Q: The target is a TIGR04222 domain-containing membrane protein from Streptomyces.

Target sequence: MGGTTRVPAEPHALALLRGGPRAAVVAAVLDLHLRGTVRAGRPGTMRTSGRTSGAPLPALTKAVHASLYRPAGLRQLLERRPVREALGTLRGDLAGAGLLRSFPPGRTRAGRRALRDLRARHPLPAAPDGLSAGDRVLLVALHGDRALTLLAPRFAREAGLTGRGGTTERELRGSWDRGGGGGGFTCGTV

Starting minibinder: SDEDEKGLDEVYDELFESPEDFRNPRALRRFKRLYHRYKRARRRGEDVGRLERRLLSIYYEIEASN

In silico complex, binder last:
């Protein structure tokens, strides 16, 4: 069964597990958008639209908001140091829980099982009616672009969050490497 | 090597347990075809270093597309 494996409750952690650093930042940005603190700026960018107040934000979500001190696209957010540091910590937590492997970077059997079980409990609905903000973020974390297109299509399009917009191969690899991954191509050898 | 073999077998299991989680089906098909050639060569004791490098390159392409 997975024994002592802890499955994270936070949508951005589940997004990191499912789709990597980009997916985690998309979940964090959507969370901020639904709180009214981030909106789309120029095409493919995001900007702050209000202060974060009230309950504390998760570390990644806070780092993303702080990194929008000037408007930025998804690619730029992934390059910002506070975001990279928060992603590294989060990756370390998932690896410590046995859900991610270091080499080659990717999901363990326990991580894949956790995602499968969560998706079965939280299927993508036919229509977005009646979903809370929290449920929308969770569904995007678990189901990716399909959920994003269903639940926040205008924001996703305007902010450049779907498809390959704003993400480069180097940025993705850098984020995984920061998490202590395989240090390049060495399934134990060259 | 044994570590390359373990790593690539784990990658195969990850990719093909839920291939719908990955956004590059052409690269998935390429990985699968090459993986079967790699497994045959490995069973025969042939030098598989080139095949291993190619498989990991495709894997990183799949991850970059995600």
């Amino acid at each position: 069964m997975g024994g002592t494996t802890r499955v994270p409750a936070e949508p951005h952690a589940l997004a990191l597990l499912r789709g990597g650093p980009r997916a985690a930042v998309v979940a964090a940005v959507l969370d901020l958008h639904l709180r009214g603190t981030v909106r789309a700026g120029r095409p493919g960018t995001m900007r702050t639209s209000g202060r974060t107040s009230g309950a504390p934000l998760p570390a990644l979500t806070k780092a993303v908001h702080a990194s929008l001190y000037r408007p930025a696209g998804l690619r730029q957010l992934l390059e910002r140091r506070p975001v990279r540091e928060a992603l590294g910590t989060l990756r370390g937590d998932l690896a410590g829980a046995g859900l991610l492997r270091s080499f080659p970077p990717g999901r363990t059997r326990a991580g894949r099982r956790a995602l499968r079980d969560l998706r079965a409990r939280h299927p993508l609905p036919a229509a977005p009616d009646g979903l809370s903000a929290g449920d929308r973020v969770l569904l995007v974390a678990l189901h990716g672009d399909r959920a994003l297109t269903l639940l926040a299509p205008r924001f996703a399009r305007e902010a450049g969050l779907t498809g390959r917009g704003g993400t480069t191969e180097r940025e993705l690899r850098g984020s995984w490497d920061r998490g202590g991954g395989g240090g390049g191509f060495t399934c134990g050898t060259v | 090597s044994d570590e390359d073999e373990k790593g690539l077998d784990e990658v195969y299991d990850e990719l093909f347990e839920s291939p719908e989680d990955f956004r590059n089906p052409r690269a998935l098909r390429r990985f699968k075809r090459l993986y079967h050639r790699y497994k045959r060569a490995r069973r025969r004791g042939e030098d598989v270093g080139r095949l291993e490098r190619r498989l990991l390159s495709i894997y990183y392409e799949i991850e970059a597309s995600n």

All structures and binding effects here are computed predictions that experiments would have to confirm.

Round 1 is G7L, in the binder's first helix, where glycine only grazes the target's P104. What happens?

A: It scores far above the start and becomes the reference. The pose shifts, and both L7 and the binder's Y60 rest against P104. Leucine probably gives this proline ring a nonpolar partner while steadying the helix.

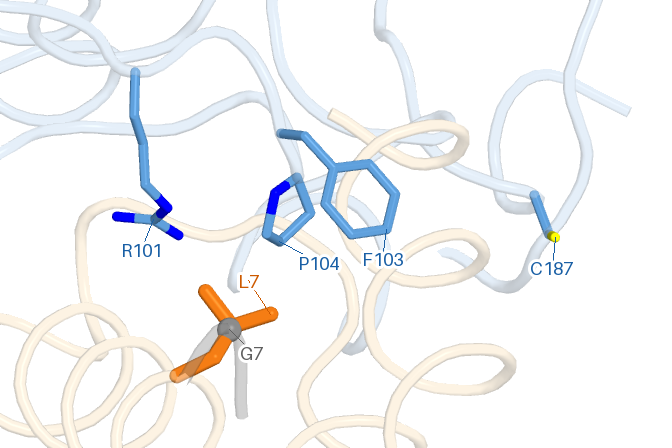
G7L near target R101, F103 and P104, with the old side chain gray, the new one orange and target residues blue. Here and below, any dashes link polar atoms that lie close in one sampled model; the description keeps to bonds found in a majority of the models.

Q: Round 2 combines E14D, L56D, Y59M and N66P. The binder's E14 forms a salt bridge with target R101. In helix 3, L56 and Y59 cover target P104, and Y59 hydrogen-bonds to R101 and the P105 backbone. The terminal N66 bonds to target G19's backbone.

A: The set is predicted to be strongly deleterious, with no reliable pose. Putting a charge beside P104 and removing tyrosine's hydroxyl are plausible causes, but the mutations cannot be separated.

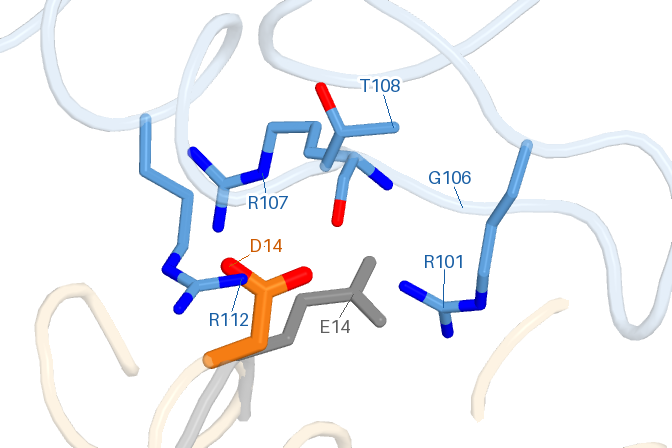
E14D laid onto the reference pose, near target R101, G106, R107 and R112.

Q: Round 3 brings E17K, R23K, S57D and Y59F. Besides Y59, this affects binder E17, paired with target R112 and R116, and loop residue R23, which engages target D145 and G163. S57 has no lasting contact.

A: It scores far below the reference, and its placement is uncertain. Lysine at 17 would face two arginines, so repulsion may contribute.

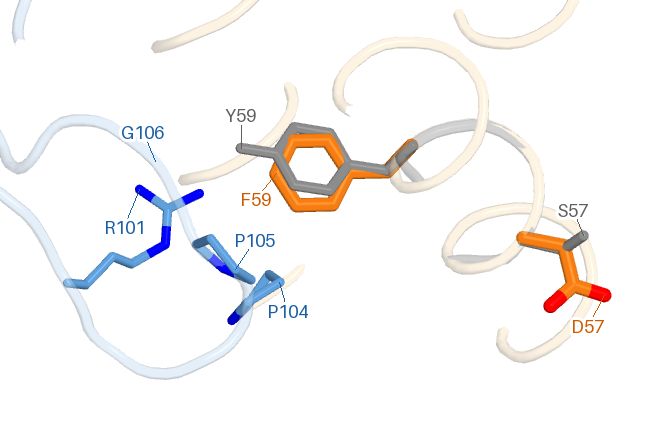
Y59F and S57D laid onto the reference pose, with target R101, P104, P105 and G106.

Q: What about R23Y with S65D in round 4? Binder R23 bridges to target D145, while S65, ending helix 3, makes no consistent contact.

A: The pair is predicted to be deleterious. In a shifted pose, Y23 lies against target R22 and G163, and D65 pairs with target R164. These gains may not repay the lost D145 bridge.

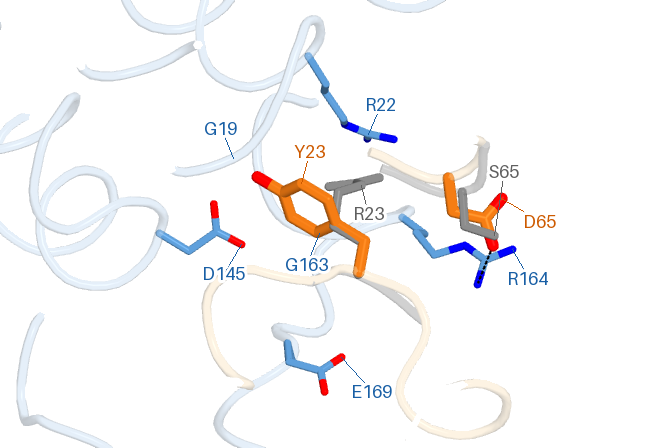
R23Y and S65D, with the old binder laid onto the new pose, near target R22, D145, G163 and R164.

Q: Round 5 is E14Q alone. This helix 1 glutamate pairs with target R101 and lies against G106, R107 and R112.

A: It is predicted to be neutral, so the reference stands. Q14 hydrogen-bonds to R101 and still meets G106 and R107, though binder Y59 loses its R101 bond as the pose shifts. A polar group of this length seems sufficient without the charge.

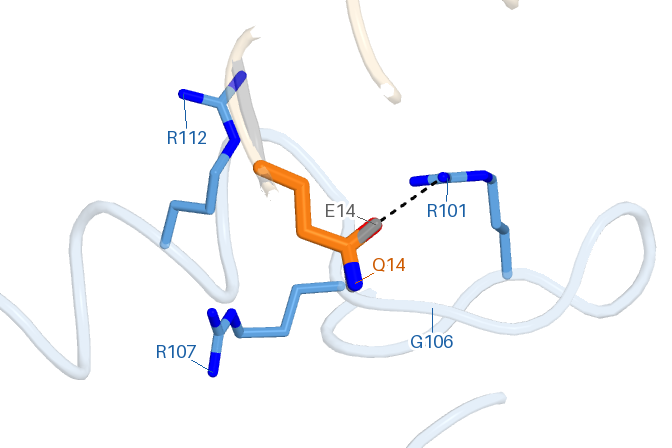
E14Q, with the old binder laid onto the new pose, beside target R101, G106, R107 and R112.

Q: Round 6 tries E14M, R23K, Y59L and N66Q. The old residues bond to the target at R101 (E14 and Y59), D145 (R23) and G19 (N66).

A: The variant falls far below the reference and has no dependable pose. Neither methionine nor leucine can replace the polar bonds to R101, which may be part of the reason.

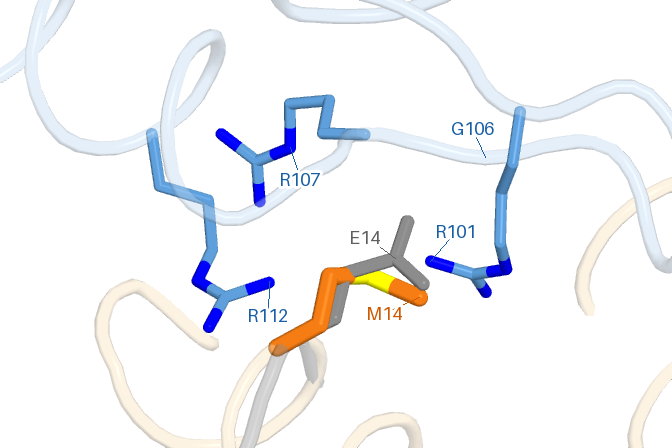
E14M laid onto the reference pose, among target R101, G106, R107 and R112.

Q: In round 7, F22D replaces a binder loop phenylalanine that just brushes target R107. Does that matter?

A: It is predicted to be highly deleterious, leaving the pose unresolved. So faint a contact does not explain this; the ring may support the binder's own fold.

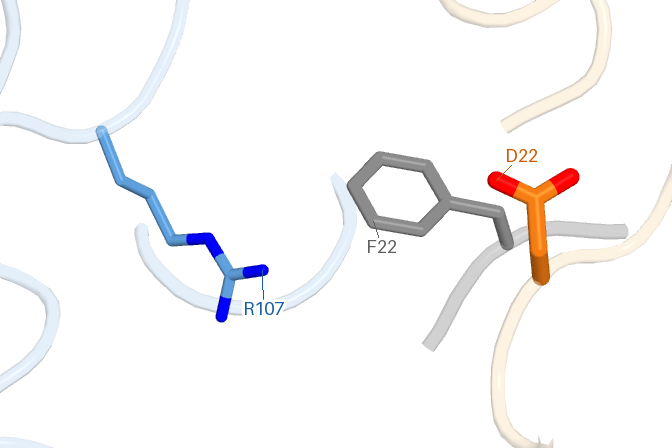
F22D laid onto the reference pose, beside target R107.

Q: Round 8 pairs L7F with E14M. Binder L7 sits on target P104, and E14 bridges to R101.

A: Together they score far below the reference. F7 still reaches P104 and M14 meets target R107 and R112, but the pose shifts, and binder Y59 loses both R101 and P104. Extra bulk or lost polarity could be responsible.

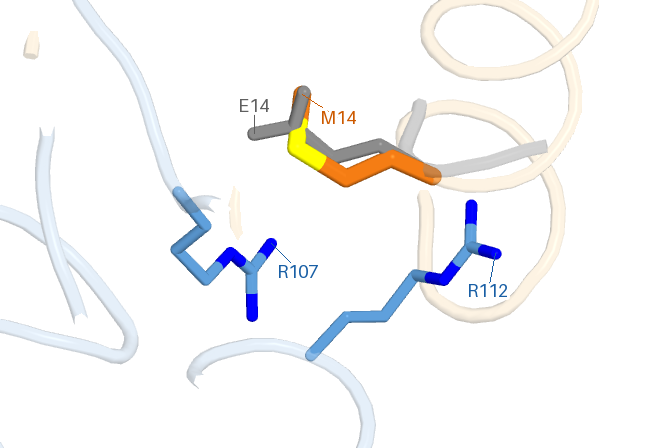
E14M, with the old binder laid onto the new pose, near target R107 and R112.

Q: Round 9 lengthens two binder residues, with V11L and D21E. V11 skims target R101 and P104, while D21, in the loop, pairs with target R119.

A: This scores below the reference. L11 settles on P104 and E21 bridges target R18 as well as R119, but binder R23 loses target D145. The longer side chains may nudge the binder out of position.

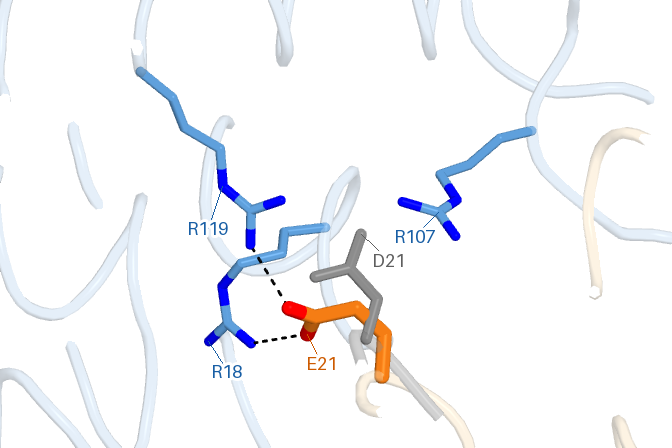
D21E with target R18, R107 and R119.

Q: And N66A in round 10, where the binder's asparagine hydrogen-bonds to the backbone of target G19?

A: The mutation is predicted to be deleterious. Alanine only grazes target G19 and R22, and the missing hydrogen bond is the likely cost.

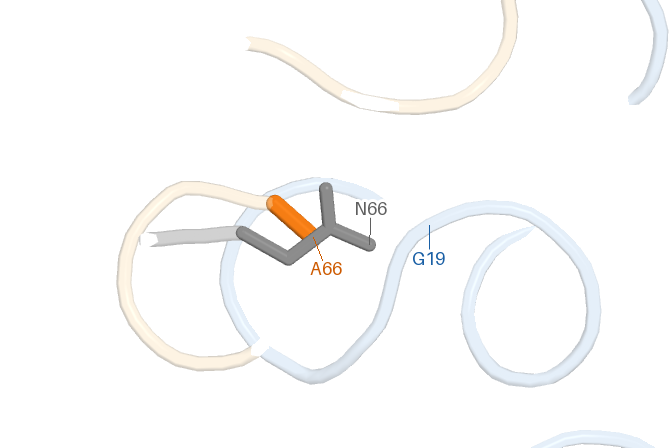
N66A beside target G19.

Q: Round 11 has D13Q, E17D, F22K and R23K. Binder D13 and F22 lightly touch target R112 and R107, respectively. E17 pairs with target R112 and R116, and R23 with D145.

A: It lands far below the reference, without a trustworthy pose. Losing the ring at 22 again is one suspect, and aspartate at 17 may be too short.

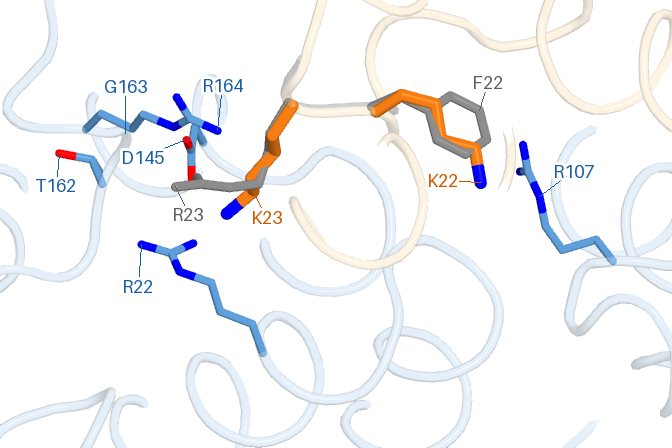
R23K and F22K laid onto the reference pose, near target R22, R107, D145 and G163.

Q: Round 12 makes E14R and R23P, at the binder's salt bridges to target R101 and D145.

A: The predicted effect is strongly deleterious. The binder docks differently, with R14 close to target R101 and R112, and P23 making no stable contact. Repulsion and the lost loop contacts probably both count.

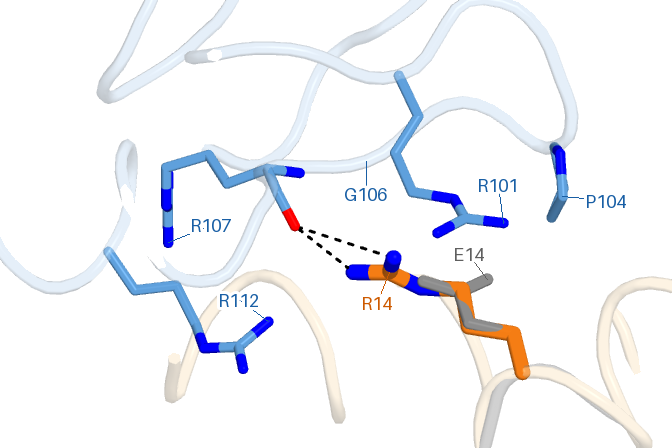
E14R, with the old binder laid onto the new pose, near target R101, R107 and R112.

Q: Round 13 changes helix 3 with Y60F and E63L. Binder Y60 lies on target P104 and P105, and E63 hardly reaches P105.

A: The pair scores above the reference and replaces it. F60 contacts target P105, E169, L172 and R173, while L63 rests on P105. Nonpolar side chains plausibly suit this proline surface, though neither mutation is tested alone.

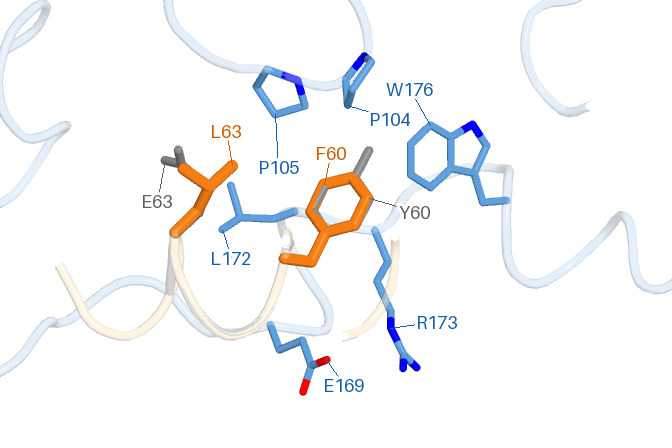
Y60F and E63L, with the old binder laid onto the new pose, near target P105, E169, L172 and R173.

Q: Round 14 combines E10D, V11R, F22Y and F60Y. Binder E10 grazes target R101, R109 and R112, and V11 grazes R101 and P104. F22 leans on target R107, and F60 on P105 and the stretch around L172.

A: The set is predicted to be beneficial and becomes the reference. D10 bridges R109 and R112, Y22 hydrogen-bonds to R107, and Y60 returns to P104. R11 lies against R101 despite their like charges, and binder L7 leaves P104 as the pose shifts. The new polar bonds may explain the gain, but the credit cannot be divided.

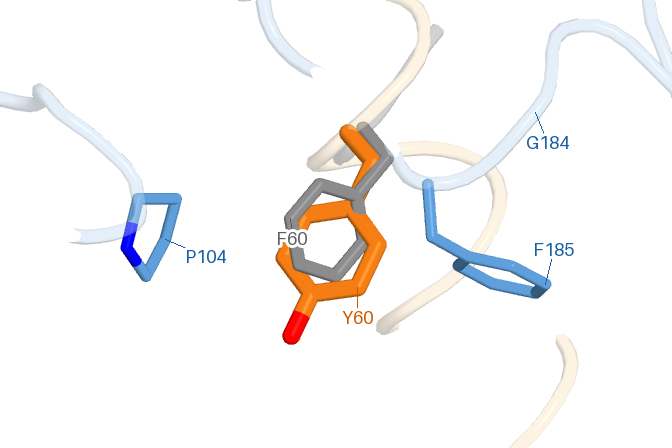
F60Y, with the old binder laid onto the new pose, near target P104, G184 and F185.

Q: Round 15 introduces E17Q, S18W, R23Y and S57H. Binder E17 pairs with target R112 and R116, and loop residue S18 bonds to R119. Binder R23 now engages target R22, G163 and R164, while S57 brushes F185.

A: It scores far below the new reference, with no convincing pose. Weaker charge pairing and crowding by tryptophan are possible causes.

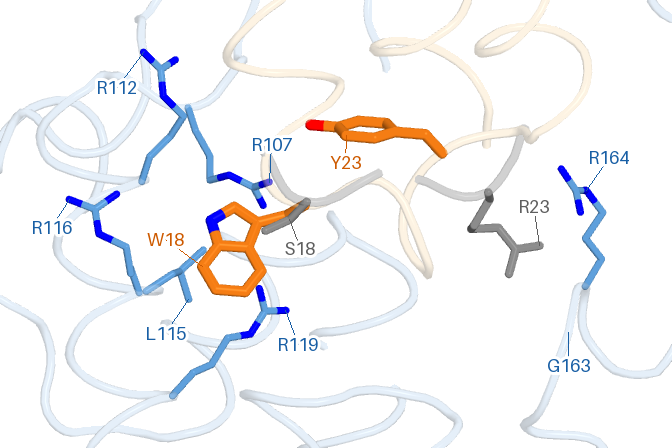
R23Y and S18W laid onto the reference pose, near target R116, R119, G163 and R164.

Q: Round 16 is R23E. The binder's arginine bonds to target G163's backbone and sits near the like charges of target R22 and R164.

A: Reversing the charge is predicted to be severely deleterious. The binder takes another pose, with E23 bridging target R119 and R146. Arginine's reach and hydrogen bonding apparently outweigh the nearby repulsion.

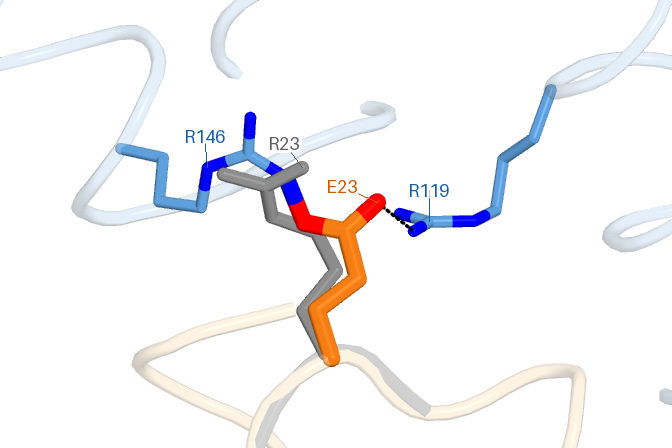
R23E, with the old binder laid onto the new pose, beside target R119 and R146.

Q: Round 17 applies L7G, D10E, R11V and L63E. Binder L7 now has no persistent contact, D10 bridges target R109 and R112, R11 meets R101, and L63 covers P104 through G106.

A: These reversions score far below the reference. In a different pose, E10 meets R101, V11 meets P104, E63 pairs with R107, and G7 skims P104. Losing D10's bridges and L63's nonpolar cover probably contributes.

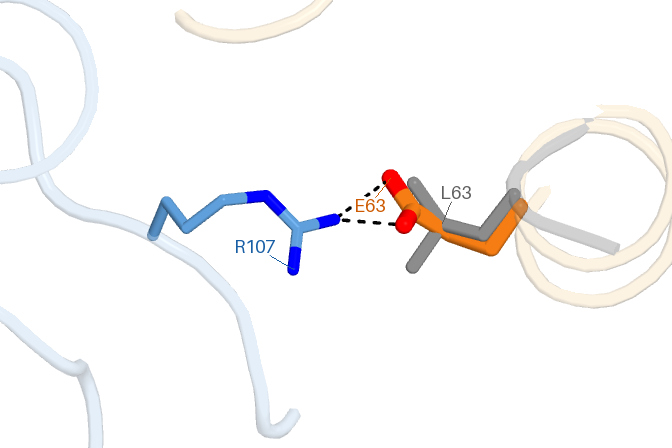
L63E, with the old binder laid onto the new pose, beside target R107.

Q: Which design is best overall?

A: The one from round 14, carrying G7L, E10D, V11R, F22Y and E63L. It scores far above the start, and its predicted interface is confident.

Sequence: SDEDEKLLDDRYDELFESPEDYRNPRALRRFKRLYHRYKRARRRGEDVGRLERRLLSIYYEILASN

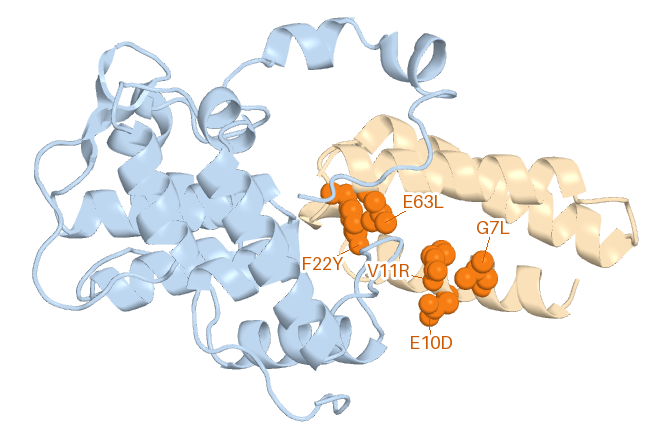
The whole final complex, with the target pale blue, the binder pale orange and side chains that differ from the start as orange spheres.

Q: What does this target want from a binder?

A: The predictions favor acidic or polar groups facing its arginines: binder D10 at R109 and R112, E14 at R101, E17 at R112 and R116, and S18 and D21 at R119. Glutamine also serves at 14. The target's P104 and P105 suit nonpolar and aromatic cover from binder Y59, Y60 and L63, although those positions change only in combinations.

The predictions also favor leucine over glycine at binder position 7, an aromatic ring at 22, arginine at 23 against target G163, and asparagine over alanine at 66. They argue against acids at 22 or 23 and, less directly, against positive charges at 14 or 17 and replacing Y59. An added salt bridge is no guarantee of improvement when it comes with a displaced binder.